Reading an antibody interface on ribosome-binding factor A

The surface covered by this antibody Fv lies on ribosome-binding factor A from Flavobacteriales. It takes in the end of a strand, the helical stretch that follows, nearby loops and part of another helix, and it mixes charged, polar and hydrophobic side chains.

The target sequence is: MEYRESNRQKKVSSLFRKELAALFQKLIKKENKDNLILSITKVYVAPDISSAKIYISVFPSELSSKQINEIRHNSSLIKHQLSQRLKSTIRKIPELNFYLDDSLDYIEEIDRALKKPFNPIKGDI

The starting binder is: VH: QVQLVQSGAEVKKPGSSVKVSCKASGGSFSDNVYHWVRQAPGQGLEWIGRIDAYDGKTNYNQKFKGRATITADKSTSTAYMELSSLRSEDTAVYYCARLDEDGNKLERYWGQGTLVTVSS VL: QIQLTQSPSSLSASVGDRVTITCSASSSVRFIYWYQQKPGKAPKAWIYYTSKLYSGVPSRFSGSGSGTDYTLTISSLQPEDFATYYCQQDYRRLWTFGGGTKVEIK

The two are predicted to dock like this:
Amino acid sequence: MEYRESNRQKKVSSLFRKELAALFQKLIKKENKDNLILSITKVYVAPDISSAKIYISVFPSELSSKQINEIRHNSSLIKHQLSQRLKSTIRKIPELNFYLDDSLDYIEEIDRALKKPFNPIKGDI
Amino acid sequence: QVQLVQSGAEVKKPGSSVKVSCKASGGSFSDNVYHWVRQAPGQGLEWIGRIDAYDGKTNYNQKFKGRATITADKSTSTAYMELSSLRSEDTAVYYCARLDEDGNKLERYWGQGTLVTVSS
Amino acid sequence: QIQLTQSPSSLSASVGDRVTITCSASSSVRFIYWYQQKPGKAPKAWIYYTSKLYSGVPSRFSGSGSGTDYTLTISSLQPEDFATYYCQQDYRRLWTFGGGTKVEIK
Repeated sequence: MEYRESNRQKKVSSLFRKELAALFQKLIKKENKDNLILSITKVYVAPDISSAKIYISVFPSELSSKQINEIRHNSSLIKHQLSQRLKSTIRKIPELNFYLDDSLDYIEEIDRALKKPFNPIKGDI
Repeated sequence: QVQLVQSGAEVKKPGSSVKVSCKASGGSFSDNVYHWVRQAPGQGLEWIGRIDAYDGKTNYNQKFKGRATITADKSTSTAYMELSSLRSEDTAVYYCARLDEDGNKLERYWGQGTLVTVSS
Repeated sequence: QIQLTQSPSSLSASVGDRVTITCSASSSVRFIYWYQQKPGKAPKAWIYYTSKLYSGVPSRFSGSGSGTDYTLTISSLQPEDFATYYCQQDYRRLWTFGGGTKVEIK
């Protein structure tokens, strides 16, 4: 139990990663930021689904601090738009906490997603 | 409109230190990351490190860790690179660089370069 | 730390030739950037995100690749293209440059 996420946590994490990635791509396009690349690298959902940690990588890396601060400043809007996208699936969106992930783990996750899943816990609701 | 103006050429003795400045104009100094790159005569480009002027966070090429110190002074809009324990192989042109992004346009600006000569 | 190996280190070519320069990374990278440098000048940013041209870069230049293997191609070499070309990567906020490829007139 201590080292395992529930099936519900896995499904919510996978769903958030997918839908937040789509939402951010839509927002980047709307703002004409064609050269900003933002990826959701990790999503961790609390056992009671009360909160989620969202890890993001940003390219060019010089823009990371500015971009994460803008996302945090607009977290209420992001939460609202996420709830609209998931209204038929999740009744209440947990607290969203955003972090930068410039680590080697990000590259390993991309490599595993192309070949094998790095973290199989995504996809529970 | 962005311009990076570096300090002038320097001649140094082995074992001493050098501090190169990079004064920025145009755009916000504190919103930018400043890179330092050097090039020895007839050689390729070598990255030294960077500083994020927003929060002061630095990253260094491991080769220079312990010898290079990169700083930023918001009040003068100037980034600095100091290299200590100089050797003859540190003779190079030192450049600062930054990236600006505005919507769908990327621009990379370079300083004019600072020749540092280390001679025994 | 990721290392970039450029090949060849130099080449001689004639105006009109097709030129290909390779950049090989020691481990997988997401993007490669290219710079052009002429003697006595600072480098100029040339290609970003592997294949996108900076403004003002002629369309005869192209970049491609993925994983560890990347190329810069000049489809028909022009006199102003004689320069040294460097690849670069930006993994974990750490820059690495390739050793450079000098393109000389034959």

All structures and changes in binding described here come from computation, and none has been checked by measurement. Numbering runs sequentially along each chain, and binder residues are marked heavy or light. Each mutant is made from, and compared with, the best design so far, called the incumbent.

Would the heavy V33Y mutant bind the target less well than the starting design? Yes, it is predicted to bind far less well. Heavy Val33, in CDR-H1, rests against target Glu62, which also makes a hydrogen bond with heavy His35 and a salt bridge with heavy Arg108. The mutant cannot be placed reliably on the target, but a tyrosine ring plausibly crowds this closely surrounded glutamate. Valine stays.

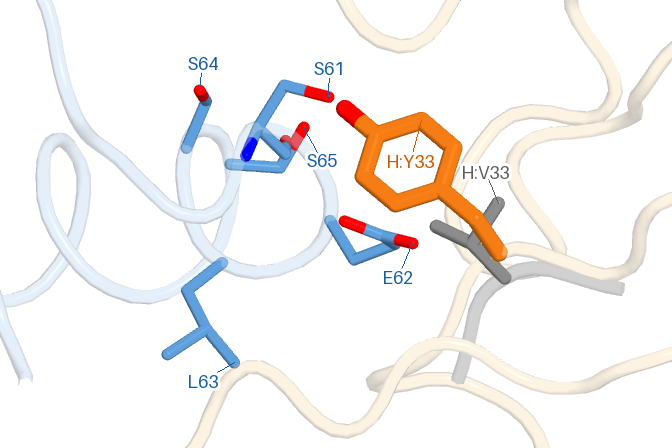
Heavy V33Y is overlaid on the earlier pose near target Ser61 to Ser65, with the old side chain gray, the new one orange and target residues blue. Only one of the repeated predictions is pictured each time, with dashes for its possible hydrogen bonds; the text goes by what most predictions agree on, which may be fewer bonds.

Is complex formation favoured or disfavoured by heavy L106M? Neither, as predicted binding is about the same. Heavy Leu106, in CDR-H3, lies against target Asn35. Methionine keeps that contact and also reaches target Pro60, but the extra touch brings no evident benefit, so leucine remains.

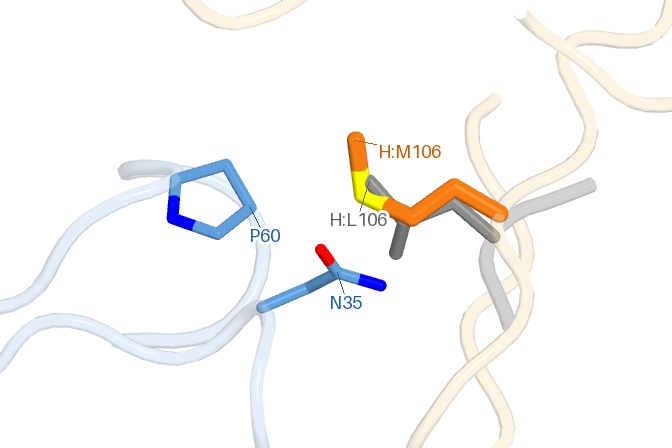
Heavy L106M is shown with target Asn35 and Pro60.

Is binding preserved, improved or reduced following heavy R50Y with light K52N and W95M? It is sharply reduced in the prediction, and the mutant is dropped. Heavy Arg50, in CDR-H2, hydrogen bonds to target Ser61, whereas light Lys52 and Trp95 only graze the target. Losing the arginine's bond is a reasonable suspect, though the new contacts are uncertain and no replacement is isolated.

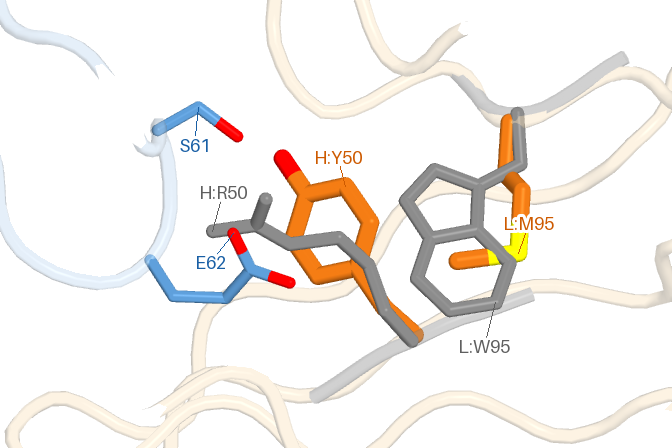
Heavy R50Y and light W95M are overlaid on the earlier pose beside target Ser61 and Glu62.

Does the mutant carrying heavy D52W and R108S with light Y91E show enhanced affinity over the incumbent? No, its computed affinity is greatly diminished, and it is set aside. In the incumbent, heavy Asp52 hydrogen bonds to target Ser65, heavy Arg108 pairs with target Glu62, and light Tyr91 leans on target Leu104. No dependable structure emerges, but removing two polar partners and putting a charge beside a leucine could all contribute.

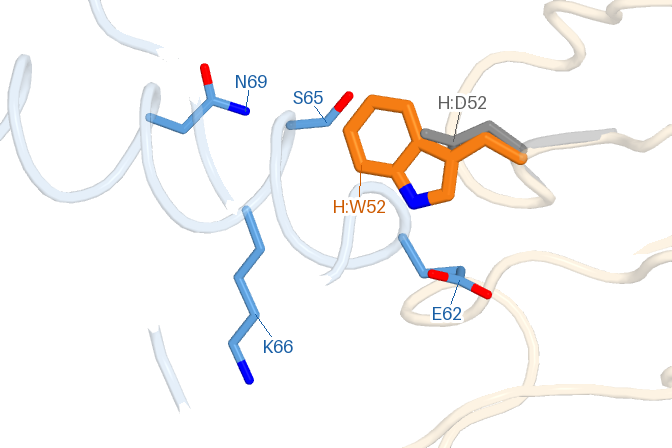
Heavy D52W is overlaid on the earlier pose near target Glu62, Ser65, Lys66 and Asn69.

How would light Y48V, K52S and R92N change the binder's engagement with the target? They are predicted to weaken it and are not kept. Light Tyr48, a framework residue, both touches and hydrogen bonds to target Asn35. Light Lys52 brushes the same loop, and light Arg92 lies against target Leu104. The mutant's placement is uncertain, although valine clearly lacks the tyrosine's reach and hydroxyl group.

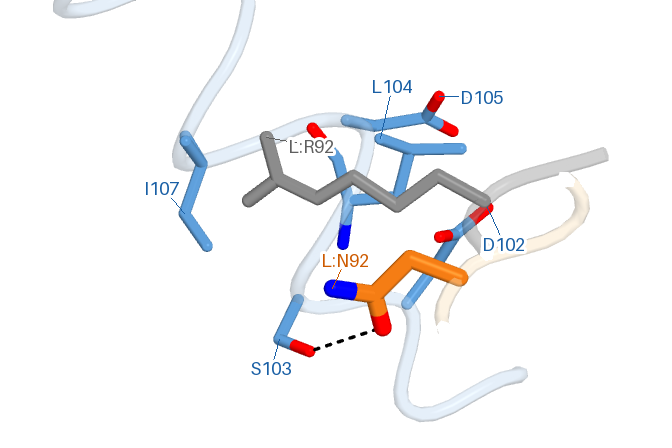
Light R92N is shown with target Asp102 to Asp105 and Ile107.

Does light R93I confer improved recognition of the target? No, modelled recognition becomes much worse, so arginine stays. Light Arg93, in CDR-L3, forms a salt bridge with target Asp102. The isoleucine's contacts cannot be assigned, but this lone replacement suggests that a long, positive side chain matters opposite that aspartate.

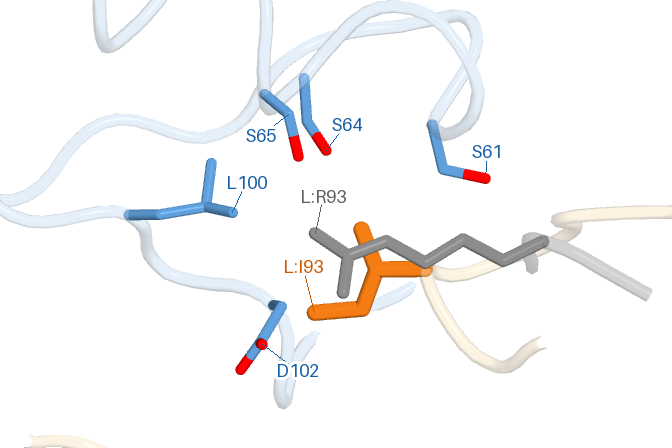
Light R93I is shown with target Ser61, Leu100 and Asp102.

Would a mutant with heavy D52F and light S28T and Y91L bind less well than the incumbent? Yes, far less well by prediction, and it is discarded. Light Ser28 scarcely reaches target Ile107, while light Tyr91 contacts target Leu104. Once again an aromatic ring replaces heavy Asp52, the hydrogen-bond partner of target Ser65. That may be the cost, but there is no trustworthy structure to settle it.

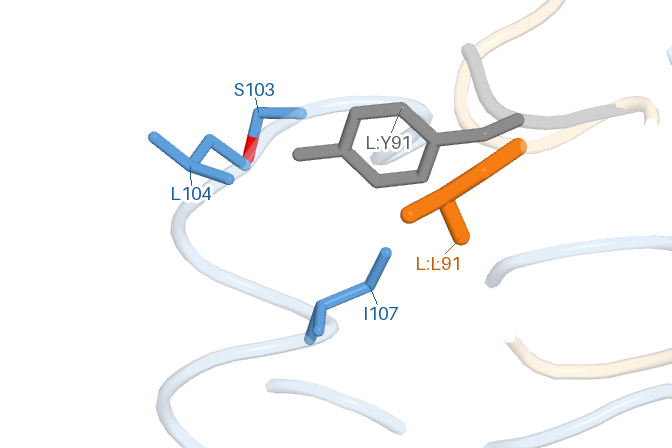
Light Y91L is overlaid on the earlier pose near target Ser103, Leu104 and Ile107.

Is complex formation favoured or disfavoured by heavy N104G? It is predicted to be favoured, and this mutant becomes the incumbent. Glycine gives up the asparagine's contact with target Asp34 but keeps the backbone hydrogen bonds to target Asn32 and Asn35. The binder also shifts: heavy Glu101 gains a backbone hydrogen bond with target Lys66, light Arg93 meets target Ser61, and light Tyr49 leaves target Ile37. Glycine's flexibility may let CDR-H3 settle more comfortably against the target loop.

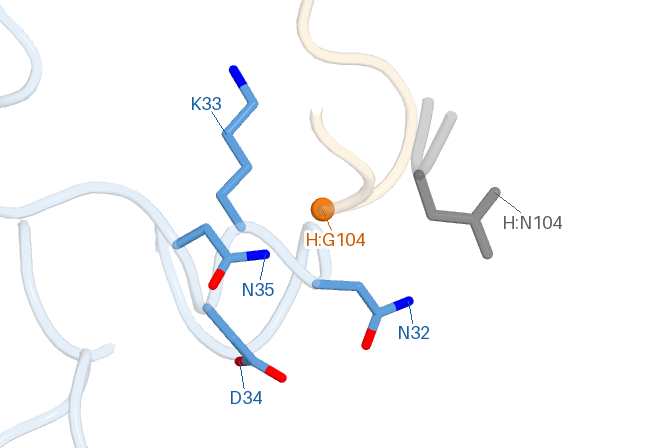
Heavy N104G is shown with target Asn32 to Asn35.

Is binding preserved, improved or reduced following heavy D31Y, N32Y and Y54D? Predicted binding improves, and all three are carried forward. Where heavy Asp31 touches only target Lys66, the tyrosine spreads across target Ser65, Lys66 and Asn69. Heavy Tyr32 adds a contact with that lysine where asparagine has no steady one. Heavy Asp54 stays on target Ser65 but loses the old tyrosine's hold on target Asn69, and heavy Leu99 leaves target Pro60. The new rings may outweigh these losses by covering the lysine's hydrocarbon stem, though the credit belongs to the set.

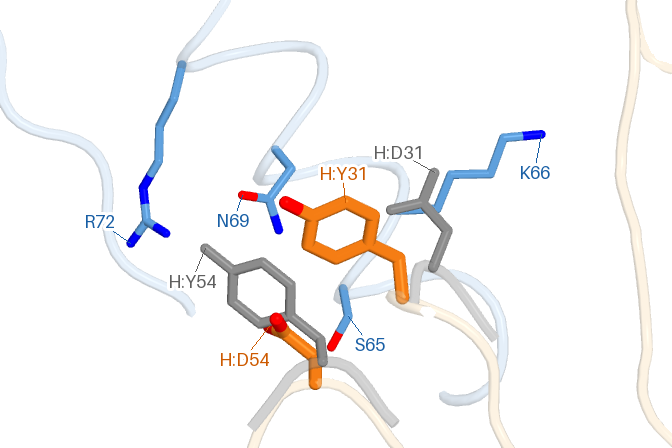
Heavy D31Y and Y54D are shown with target Ser65, Lys66, Asn69 and Arg72.

Does the mutant with heavy D55N and D102E and light D90T show enhanced affinity? Yes, computed affinity is enhanced, making it the new incumbent. Light Asp90 sits near target Glu62, one negative charge beside another, whereas threonine is neutral and makes no lasting contact. Heavy Asn55 just brushes target Ser65, and heavy position 102 has no steady contact either way. Relief of repulsion is a likely explanation, although it is not tested alone.

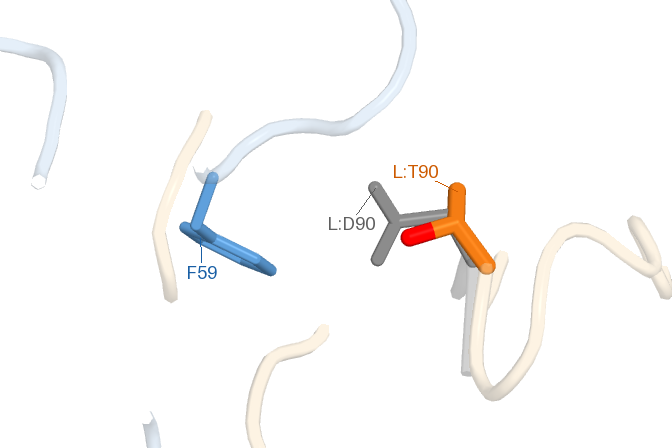
Light D90T is shown with target Phe59.

How would heavy K105I with light Y49I and W95Y change engagement? The prediction is a severe weakening, so the incumbent stands. Light Tyr49, in CDR-L2, hydrogen bonds to the backbone of target Asn35 and nestles against target Asn35, Phe59 and Ile121. The other two positions make little or no contact. This points toward the lost tyrosine, though the mutant's own contacts are unresolved.

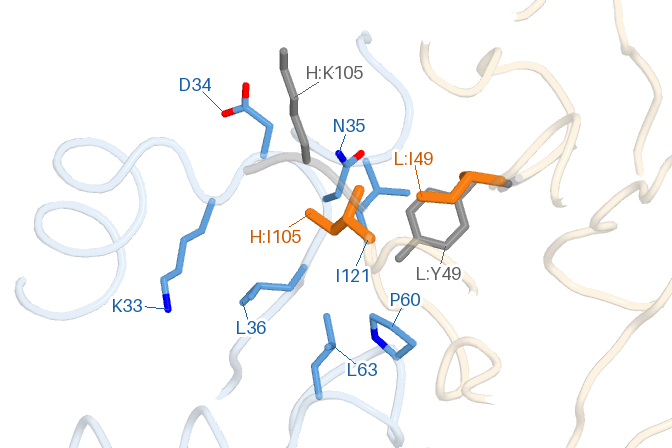
Light Y49I and heavy K105I are overlaid on the earlier pose near target Asn35, Pro60 and Ile121.

Does heavy R50Y with light Y49M and R93Y confer improved recognition? No, it is expected to worsen greatly, and none is retained. The original side chains bond to target Ser61, Asn35 and Asp102, respectively. The mutant finds no convincing placement, perhaps because three polar anchors are disturbed together.

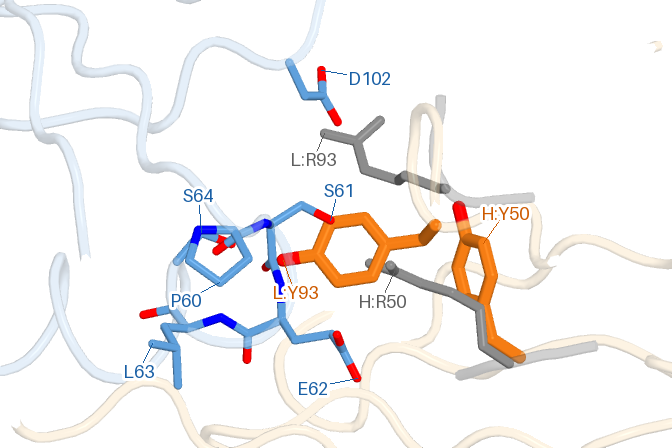
Light R93Y and heavy R50Y are overlaid on the earlier pose near target Ser61, Glu62 and Asp102.

Would a mutant with heavy Y31V and D54E and light R92E bind less well? Yes, predicted binding falls, and the incumbent is unchanged. Heavy Val31 keeps target Lys66 but no longer reaches target Asn69. Heavy Asp54 hydrogen bonds to that asparagine in the current incumbent, and glutamate does not. Light position 92 moves from target Ile107 to Leu104, and light Arg30 loses target Leu114. A new salt bridge between heavy Glu101 and target Lys66 apparently fails to compensate.

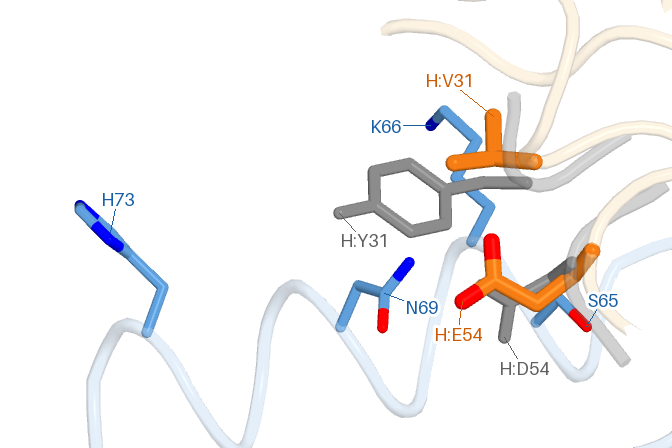
Heavy Y31V and D54E are shown with target Ser65, Lys66, Asn69 and His73.

Is complex formation favoured or disfavoured by heavy V33Y on the present incumbent? It is strongly disfavoured in the prediction, and valine is kept. Heavy Val33 still rests on target Glu62, and the tyrosine mutant again has no reliable arrangement. The same result with different neighbours supports the idea that space here is limited.

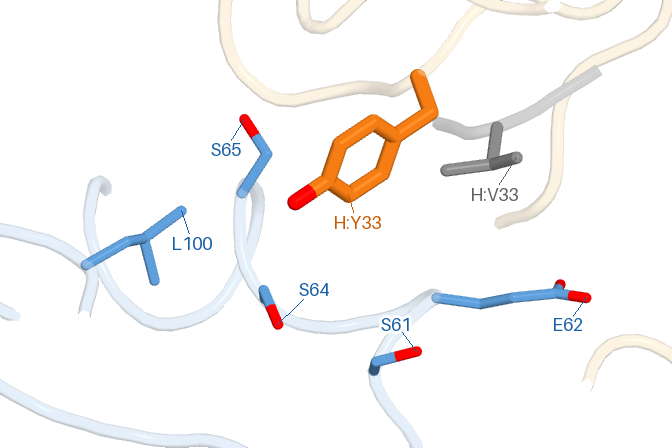
Heavy V33Y is shown with target Ser61, Glu62, Ser64, Ser65 and Leu100.

Is binding preserved, improved or reduced following heavy R50L, N55L and L99Y? Modelled binding is greatly reduced, and the mutant is rejected. Leucine cannot reproduce the hydrogen bond from heavy Arg50 to target Ser61, and tyrosine may be too large where heavy Leu99 fits against target Glu62 and Leu63. Heavy Asn55 has only a glancing contact to lose. With the mutant's structure uncertain, these causes remain guesses.

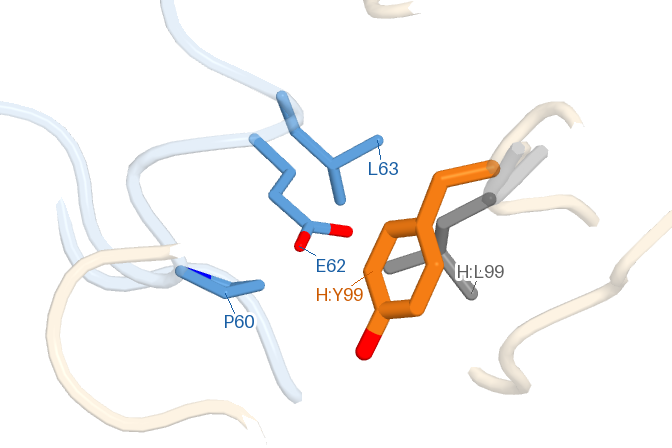
Heavy L99Y is shown with target Pro60, Glu62 and Leu63.

The best design overall carries heavy D31Y, N32Y, Y54D, D55N, D102E and N104G with light D90T. It is predicted to bind far better than the start, through a confidently modelled interface.

Its sequence is: VH: QVQLVQSGAEVKKPGSSVKVSCKASGGSFSYYVYHWVRQAPGQGLEWIGRIDADNGKTNYNQKFKGRATITADKSTSTAYMELSSLRSEDTAVYYCARLDEEGGKLERYWGQGTLVTVSS VL: QIQLTQSPSSLSASVGDRVTITCSASSSVRFIYWYQQKPGKAPKAWIYYTSKLYSGVPSRFSGSGSGTDYTLTISSLQPEDFATYYCQQTYRRLWTFGGGTKVEIK

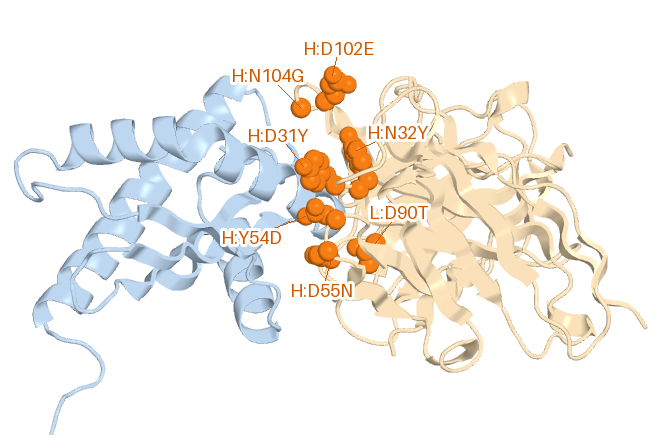
The final complex is shown with the target pale blue, the binder pale orange and the side chains that differ from the start as orange spheres.

The predictions favour a binder that surrounds target Glu62 with a hydrogen-bonding heavy His35, a positive heavy Arg108 and modestly sized hydrophobic heavy Val33 and Leu99. Around this centre they favour light Arg93 opposite target Asp102, polar heavy Arg50 and Asp52 for target Ser61 and Ser65, and light Tyr48 and Tyr49 at target Asn35, with a flexible heavy Gly104 against the same loop. Tyrosines at heavy 31 and 32 over target Lys66, and a neutral residue at light 90, belong to the favoured combinations.

The clearest things to avoid, each seen in a single replacement, are a bulky ring at heavy 33 and a hydrophobic substitute for light Arg93. The combined mutants also argue, less directly, against leaving an acid near target Glu62, removing established hydrogen-bond partners or giving up contact with target Asn69.